The target is Co-chaperone DjlA N-terminal domain-containing protein, from Bacteria.

Target sequence: MKKIESIAYLYASMMNSDDKIATKELESWYKAARKRWPEVTKEDAGNTLKNTLYFLKSQSSSERINNLEIVLKELKTNLKKTELDNLAKDLSDLIQSDGKITVGEINLAGLLRWKLGTDINFN

Starting nanobody, numbered sequentially along the chain: QVQLVESGGGLVQPGGRLRLSCAASGFTGSPFSMQWYRQSPGTERELVAAILINIGLTDYGDSVKGRFTISRDNAKTTVYLEMNSLKPEDTATYYCSARQDGRDYWGRGTQVTVSS

Predicted complex (target, then binder):
């Protein structure tokens, strides 16, 4: 359960927008959540992401990066390498869903690659 | 019944310290997040500090960064606001808030007055 909130934080951080969550972003999150927590309902997974986005929107850019680094360190400590690799692949799919990479998405992807110790595909 | 009960407010001199507490009850499990807001007469309510209860991530308003610290107890039913280096502009009613399942819950508030 605690890990779902940490992974939701990663997803919310990659959704660098003031707009509503795009349908493709929500489905990407839900697919990743169901894969790891098969009993999670769509409502509970959606609420977790939305509440995380609400919290994240109150933060300055530096606070977002600091908290993201805390989350990444915790996940690296608590997840097996295969789980980290799968998470990086799932997050790379989110980054690529736009068909292009924004400056903000590039910075977060680079941070994830560095912190998770895995390659995240920018293409 | 969800309840949020603040305590620890009072009168303190500039440069002093106070510790506020907010006890949460009536939630199924822990709330997703808890926050401290404050409001002075004639002003809008402003965020002071926030914490994601389960993973411990925090955030602070610009005017209190470095002076205030939000924390939670091990049971995750009480949050604290440690206030150091208090200034007269910190005088306000401080409200505890919690967010769960897309709903916001509020306490009644506790008064903090910083005056010589």

All structures and binding outcomes here are computed predictions, not experimental measurements.

## Variant 1: positions 99 and 101

With p.Arg99Tyr and p.Asp101Thr, the binder may well bind the target less avidly, according to the prediction. The mutations replace two opposite charges in CDR3 with neutral side chains. Neither this variant nor the starting nanobody can be placed reliably on the target, so contacts cannot explain the decline. The starting sequence remains the baseline.

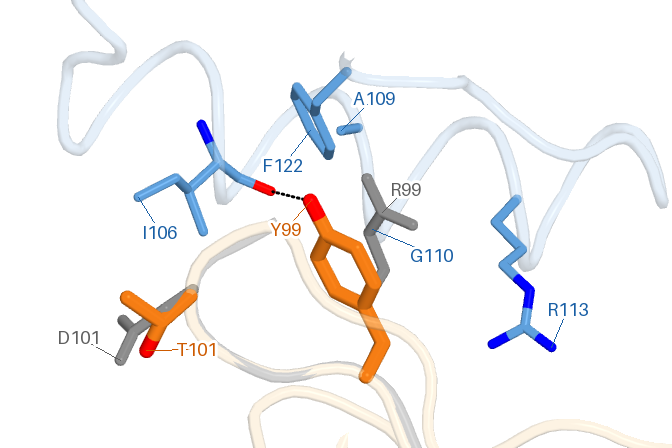
Mutations p.Arg99Tyr and p.Asp101Thr, with the old binder laid onto the new pose, old side chains in gray, new ones in orange and target Ile106, Arg113 and Phe122 in blue. Dashes in these pictures mark polar contacts in a single prediction; the text follows the consensus of the predictions, so the two can differ.

## Variant 2: positions 54, 57 and 59

Together, p.Asn54Ser, p.Leu57Ile and p.Asp59Asn strengthen predicted binding. A credible pose emerges, with all three CDR2 residues at the interface. Binder Ser54 hydrogen-bonds to target Glu5, and Ile57 lies against target Tyr9, Phe55 and Asn67. Binder Asn59 rests on target Phe55 and Gln59 and hydrogen-bonds to Ser58. Hydrophobic packing flanked by neutral polar groups appears to suit this surface, though no single mutation can be credited. All three enter the baseline.

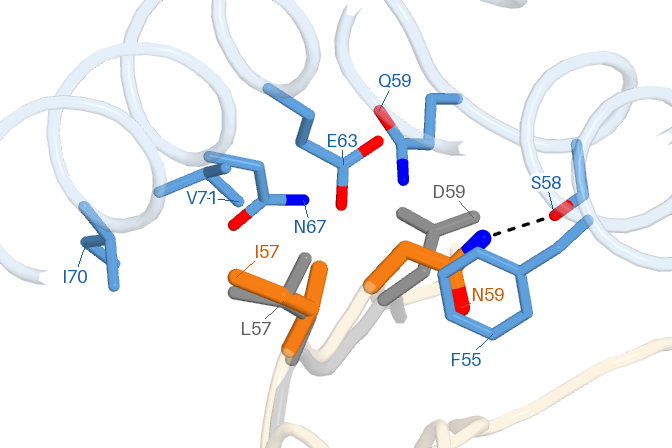
Mutations p.Leu57Ile and p.Asp59Asn beside target Phe55, Ser58, Gln59 and Asn67.

## Variant 3: position 58

The predicted affinity conferred by p.Thr58Arg far exceeds that of the baseline. Both old and new residues hydrogen-bond to target Asn67 through their backbone, so the local contact does not explain the gain. Elsewhere, binder Ser33 meets target Phe55, and binder Ser54 trades its hydrogen bond to target Glu5 for packing. Binder Leu52 and Ile55 leave target Tyr9 and Met1, respectively. CDR2 may be settling differently. The mutation is carried forward.

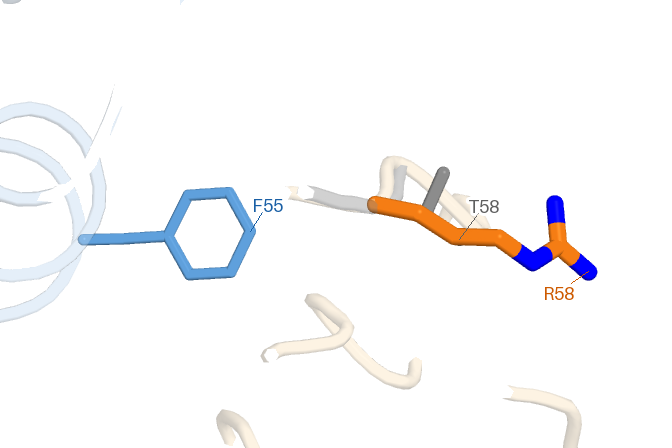
Mutation p.Thr58Arg, shown with target Phe55.

## Variant 4: positions 54 and 99

Under p.Ser54Thr and p.Arg99Ser, computed affinity moves sharply downward. In the baseline, Ser54 sits against target Glu5, while Arg99 hydrogen-bonds to target Asn51 and lies along Asn51 and Tyr54. The variant has no dependable pose. Serine may lack the reach of arginine, or threonine's extra methyl may crowd CDR2, but the effects cannot be separated. Neither mutation is kept.

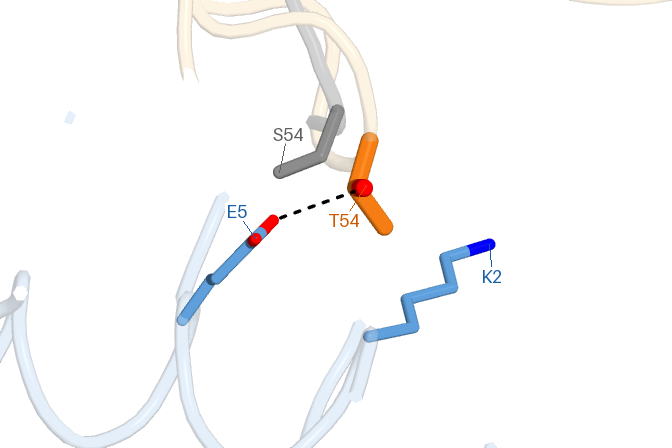
Mutation p.Ser54Thr near target Lys2 and Glu5.

## Variant 5: positions 54 and 59

Should p.Ser54Ile and p.Asn59Val be made, recognition of the target is expected to deteriorate greatly. Baseline Asn59 hydrogen-bonds to target Ser58, Gln59, Asn67 and the Phe55 backbone, and a valine side chain can form no such bonds. Isoleucine also puts hydrophobic bulk where serine meets the target's charged Glu5. Either could explain why the pose becomes uncertain. The baseline stands.

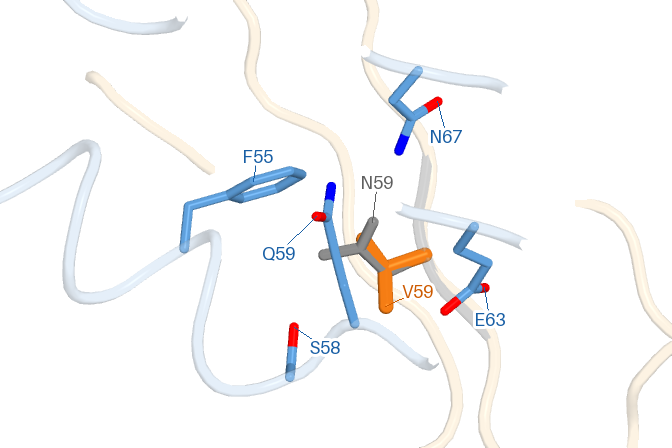
Mutation p.Asn59Val, laid onto the earlier pose, with target Phe55, Ser58, Gln59 and Asn67.

## Variant 6: position 102

The p.Gly102Phe variant shows much poorer predicted binding. Glycine's backbone hydrogen bond to target Asn51 gives way to phenylalanine packing against target Lys50. The effects reach from CDR3 into CDR2: binder Ser54 and Ile55 lose their packing with target Glu5, and Asn59 loses its bond to target Asn67. This suggests that the new contact comes with a less favorable seating of the nanobody. Glycine stays.

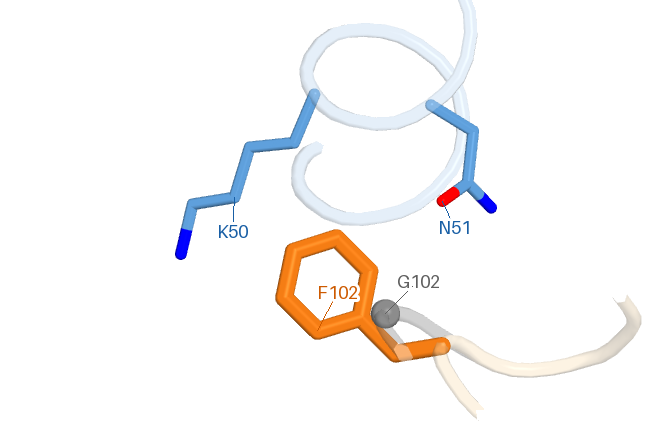
Mutation p.Gly102Phe beside target Lys50 and Asn51.

## Variant 7: position 32

With p.Phe32Gly, the binder is predicted to bind far less avidly. The CDR1 phenylalanine lies against target Asn51 and Thr52, whereas glycine only grazes Asn51. Binder Asn59 loses hydrogen bonds to target Gln59 and Asn67, and Arg99 loses its bond to target Asn51. Regained contacts with target Tyr9 and Glu5 do not compensate. The ring probably braces the wider interface, and it is retained.

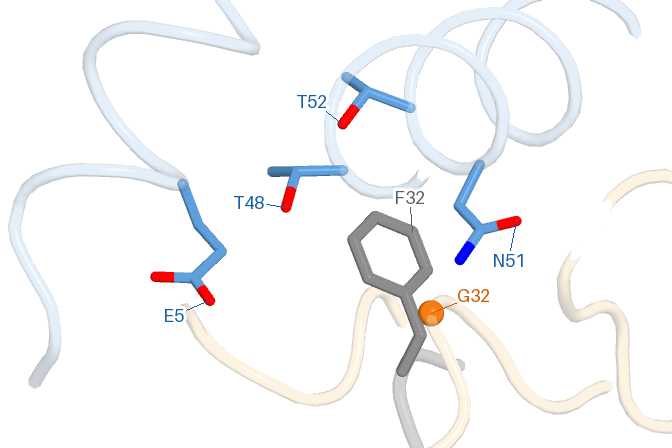
Mutation p.Phe32Gly with target Glu5, Thr48, Asn51 and Thr52.

## Variant 8: position 101

The p.Asp101Gly mutation strengthens modelled binding. Aspartate and glycine both make only marginal contact with target Asn47 and Asn51. The gains appear at target Glu5, which now touches binder Phe32 and hydrogen-bonds to binder Ser54. Removing a charge or freeing the CDR3 backbone may let the other loops fit better. Gly101 joins the baseline.

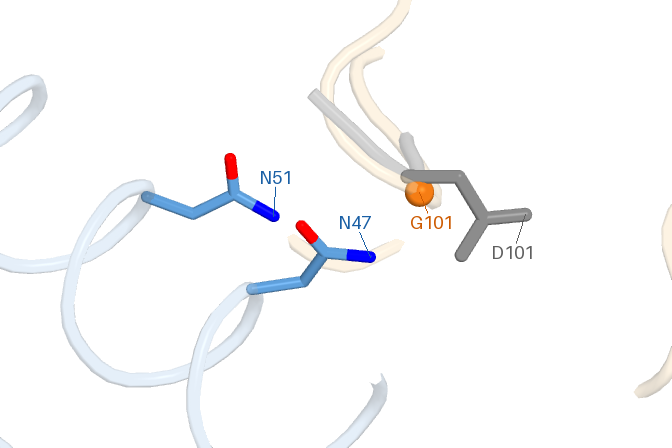
Mutation p.Asp101Gly near target Asn47 and Asn51.

## Variant 9: positions 57 and 59

The computed affinity conferred by p.Ile57Leu and p.Asn59Asp trails that of the baseline by a wide margin. Leucine keeps isoleucine's contacts with target Tyr9, Phe55, Asn67 and Ile70, and adds Val71. Aspartate keeps the hydrogen bond to target Ser58 but loses those to Gln59, Asn67 and the Phe55 backbone. It also brings a negative charge close to target Glu63. That makes aspartate the likelier cause, although this pair does not isolate it. Both mutations are dropped.

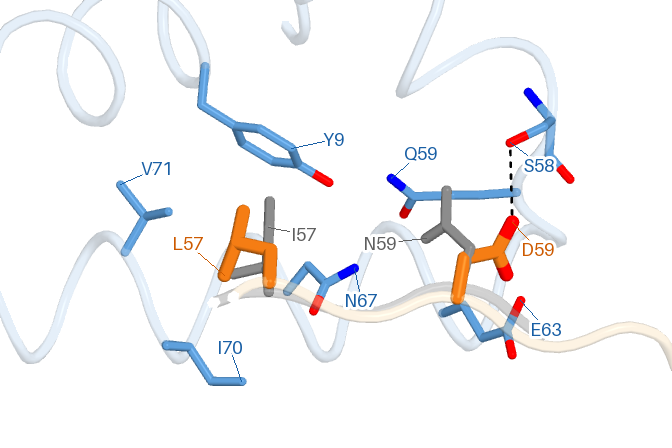
Mutations p.Ile57Leu and p.Asn59Asp with target Tyr9, Ser58, Glu63, Asn67 and Val71.

## Variant 10: position 58

Under p.Arg58Gln, predicted affinity hardly moves. The backbone hydrogen bond to target Asn67 persists, while the binder's framework Lys65 loses contact with target Glu63. A positive charge at position 58 therefore seems dispensable, with another long polar side chain serving about as well. Arginine remains in the baseline.

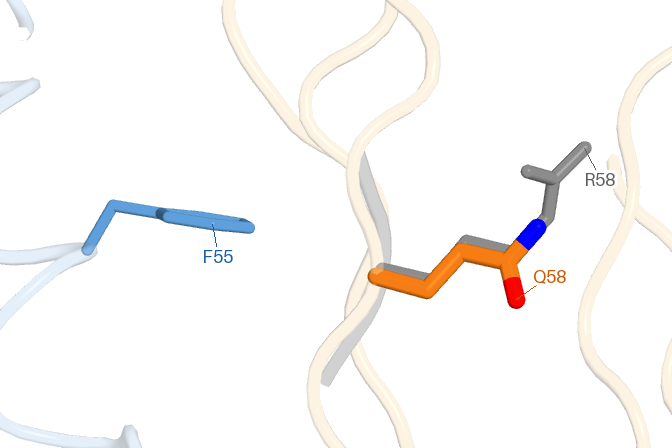
Mutation p.Arg58Gln, shown with target Phe55.

## Variant 11: positions 52 and 102

Should p.Leu52Val and p.Gly102Tyr be made, recognition is predicted to improve. Valine preserves leucine's contacts with target Glu5 and Phe55. Binder Gly102 by now only brushes target Asn51, and tyrosine likewise skims target Glu43 and Asn47. Binder Ile55 gains packing with target Lys3, and the Gly101 backbone bonds to target Asn51, although binder Lys65 leaves target Glu63.

The benefit may be indirect and cannot be assigned to either mutation. Despite the earlier phenylalanine result, position 102 can hold a ring, at least alongside Val52 and Gly101. Both mutations are carried forward.

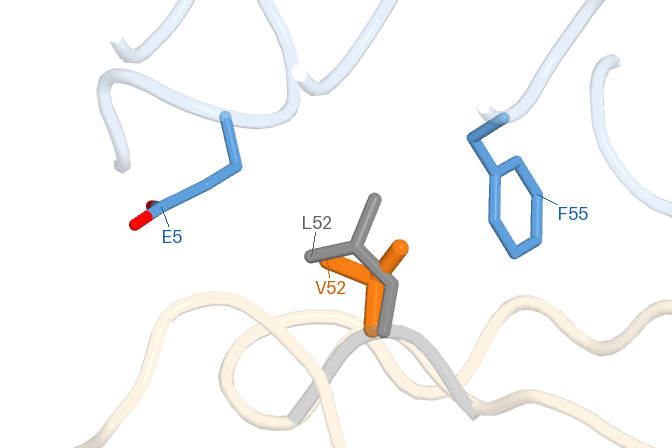
Mutation p.Leu52Val beside target Glu5 and Phe55.

## Variant 12: positions 57 and 58

The variant carrying p.Ile57Glu and p.Arg58Phe shows much poorer computed binding, and its placement becomes unreliable. Glutamate would put a charge into the largely hydrophobic patch of target Tyr9, Phe55 and Ile70 that isoleucine covers. This is a plausible cause, since binder Arg58 bonds through its backbone, but phenylalanine may contribute. The baseline is unchanged.

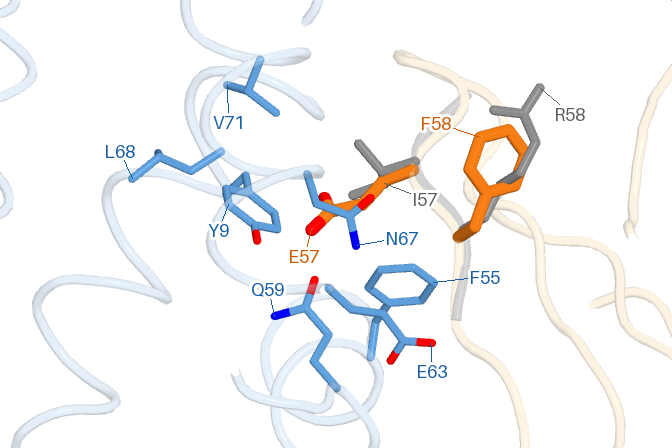
Mutations p.Ile57Glu and p.Arg58Phe, laid onto the earlier pose, with target Tyr9, Phe55, Asn67 and Val71.

## Variant 13: position 59

With p.Asn59Asp alone, the modelled binder may well bind less avidly. Aspartate still touches target Phe55 and Gln59 and bonds to Ser58, but the hydrogen bonds to Asn67 and the Phe55 backbone disappear. The backbone of binder Tyr60 also loses its bond to target Glu63. Because the shape changes little, the likely causes are the missing amide donor and repulsion from Glu63. Asparagine stays.

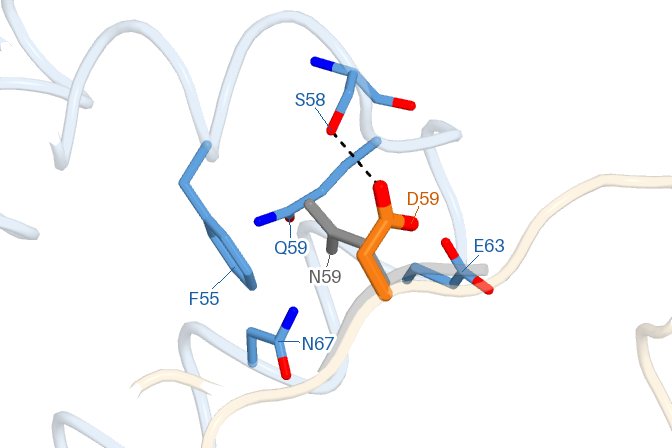
Mutation p.Asn59Asp among target Phe55, Ser58, Gln59, Glu63 and Asn67.

## Variant 14: positions 50 and 57

Combining p.Ala50Lys and p.Ile57Phe greatly weakens predicted binding. Baseline Ala50 just reaches target Phe55, and Ile57 already fits against target Tyr9, Phe55, Asn67 and Ile70. Both replacements are larger and may overcrowd this area, with lysine adding a charge. No trustworthy pose is available to distinguish their effects, and neither is kept.

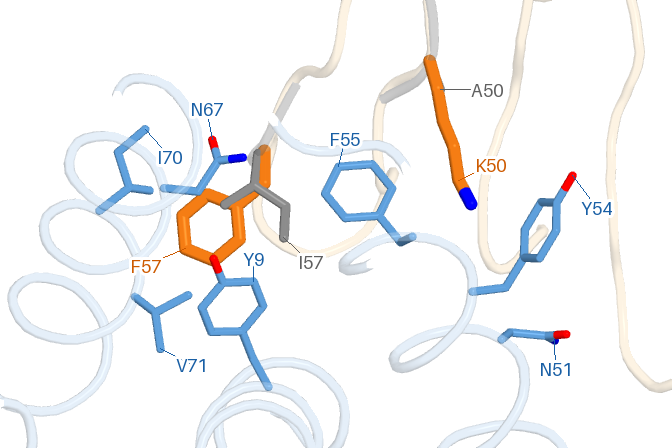
Mutations p.Ala50Lys and p.Ile57Phe, laid onto the earlier pose, with target Tyr9, Phe55, Asn67 and Ile70.

## Variant 15: position 102

The predicted affinity conferred by p.Tyr102His roughly equals that of the baseline. Both rings make only glancing contact with target Glu43 and Asn47, suggesting that little depends on tyrosine's particular chemistry at this edge. The baseline keeps tyrosine.

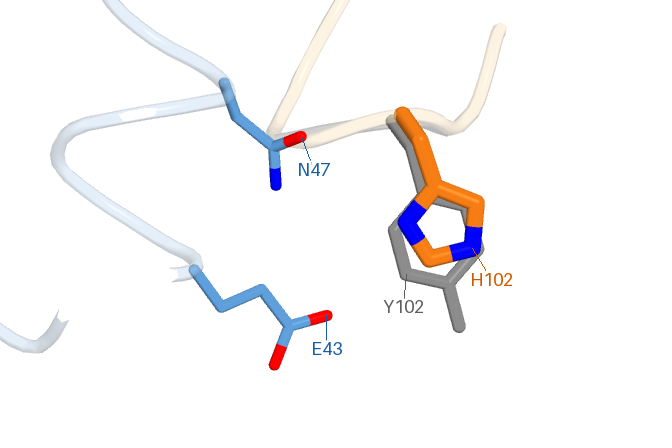
Mutation p.Tyr102His near target Glu43 and Asn47.

## Variant 16: position 32

Under p.Phe32Asn, computed affinity falls steeply. Phenylalanine spans target Glu5, Asn51 and Thr52, while asparagine scarcely reaches Glu5 and Asn51. As with glycine, the smaller residue loses packing, so a broad surface seems to matter more here than matching the target's polarity. Phenylalanine is retained.

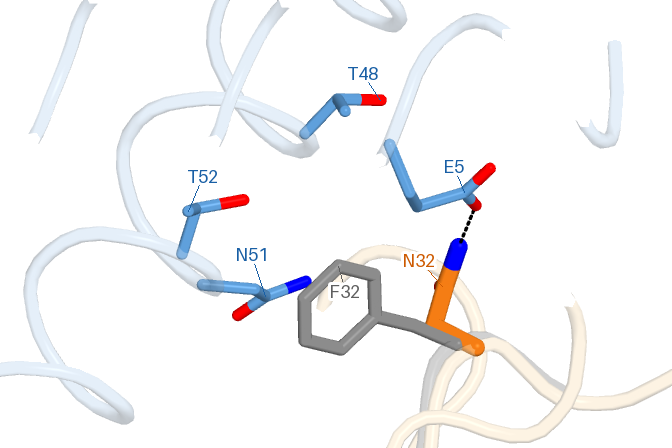
Mutation p.Phe32Asn with target Glu5, Thr48, Asn51 and Thr52.

## Variant 17: position 99

Should p.Arg99His be made, recognition is expected to deteriorate severely. Histidine still hydrogen-bonds to target Asn51 but lacks arginine's packing against it. Binder Gly101 loses its backbone bond to the same residue, and Val52 leaves target Glu5. A new bond from binder Asn59 to target Gln59 does not make up the difference. Arginine's length may help hold CDR3 in place, and the mutation is dropped.

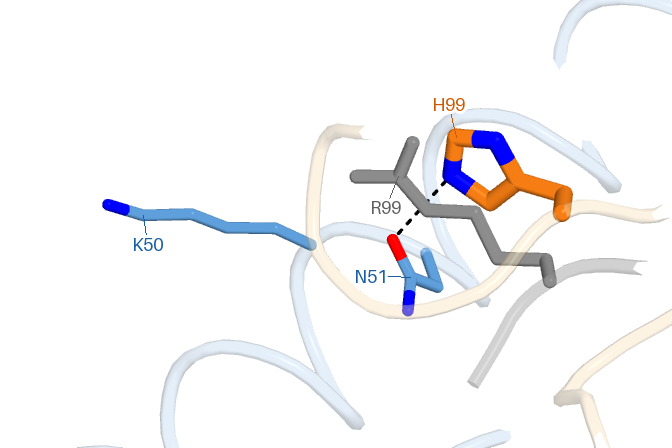
Mutation p.Arg99His beside target Lys50 and Asn51.

## The resulting design and the target's preferences

The best design is variant 11, which carries p.Leu52Val, p.Asn54Ser, p.Leu57Ile, p.Thr58Arg, p.Asp59Asn, p.Asp101Gly and p.Gly102Tyr. It is predicted to bind far better than the starting nanobody, through a confidently modelled interface on a mostly helical surface.

Final sequence: QVQLVESGGGLVQPGGRLRLSCAASGFTGSPFSMQWYRQSPGTERELVAAIVISIGIRNYGDSVKGRFTISRDNAKTTVYLEMNSLKPEDTATYYCSARQGYRDYWGRGTQVTVSS

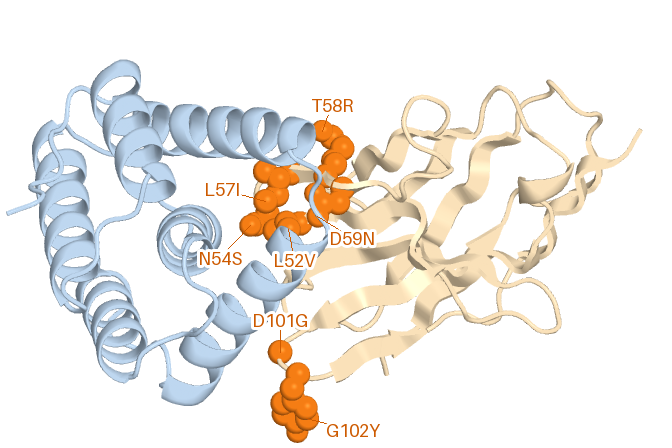
The final complex, with the target pale blue, the binder pale orange and side chains that differ from the start as orange spheres.

The predictions favor an interface centered on CDR2. Binder position 57 suits a medium-sized aliphatic residue, isoleucine, against target Tyr9, Phe55 and Ile70. Position 59 suits a neutral amide that can bond to target Ser58, Asn67 and the Phe55 backbone. A small hydroxyl side chain at 54 engages target Glu5, supported by binder Val52 and Ile55. The preferences at 52, 54 and 57 rest only on combined mutations. At 58, arginine does much better than threonine, and glutamine does about as well as arginine.

Around target Asn51, the predictions favor a broad aromatic ring at binder position 32, a long arginine at 99 and glycine at 101. In that setting, position 102 accepts tyrosine or histidine.

They argue against shrinking binder Phe32 or Arg99, and against an acid at 59 near target Glu63. Less certainly, they also disfavor charge or extra bulk at binder positions 50 and 57, branched residues at 54 and a hydrophobic residue at 59.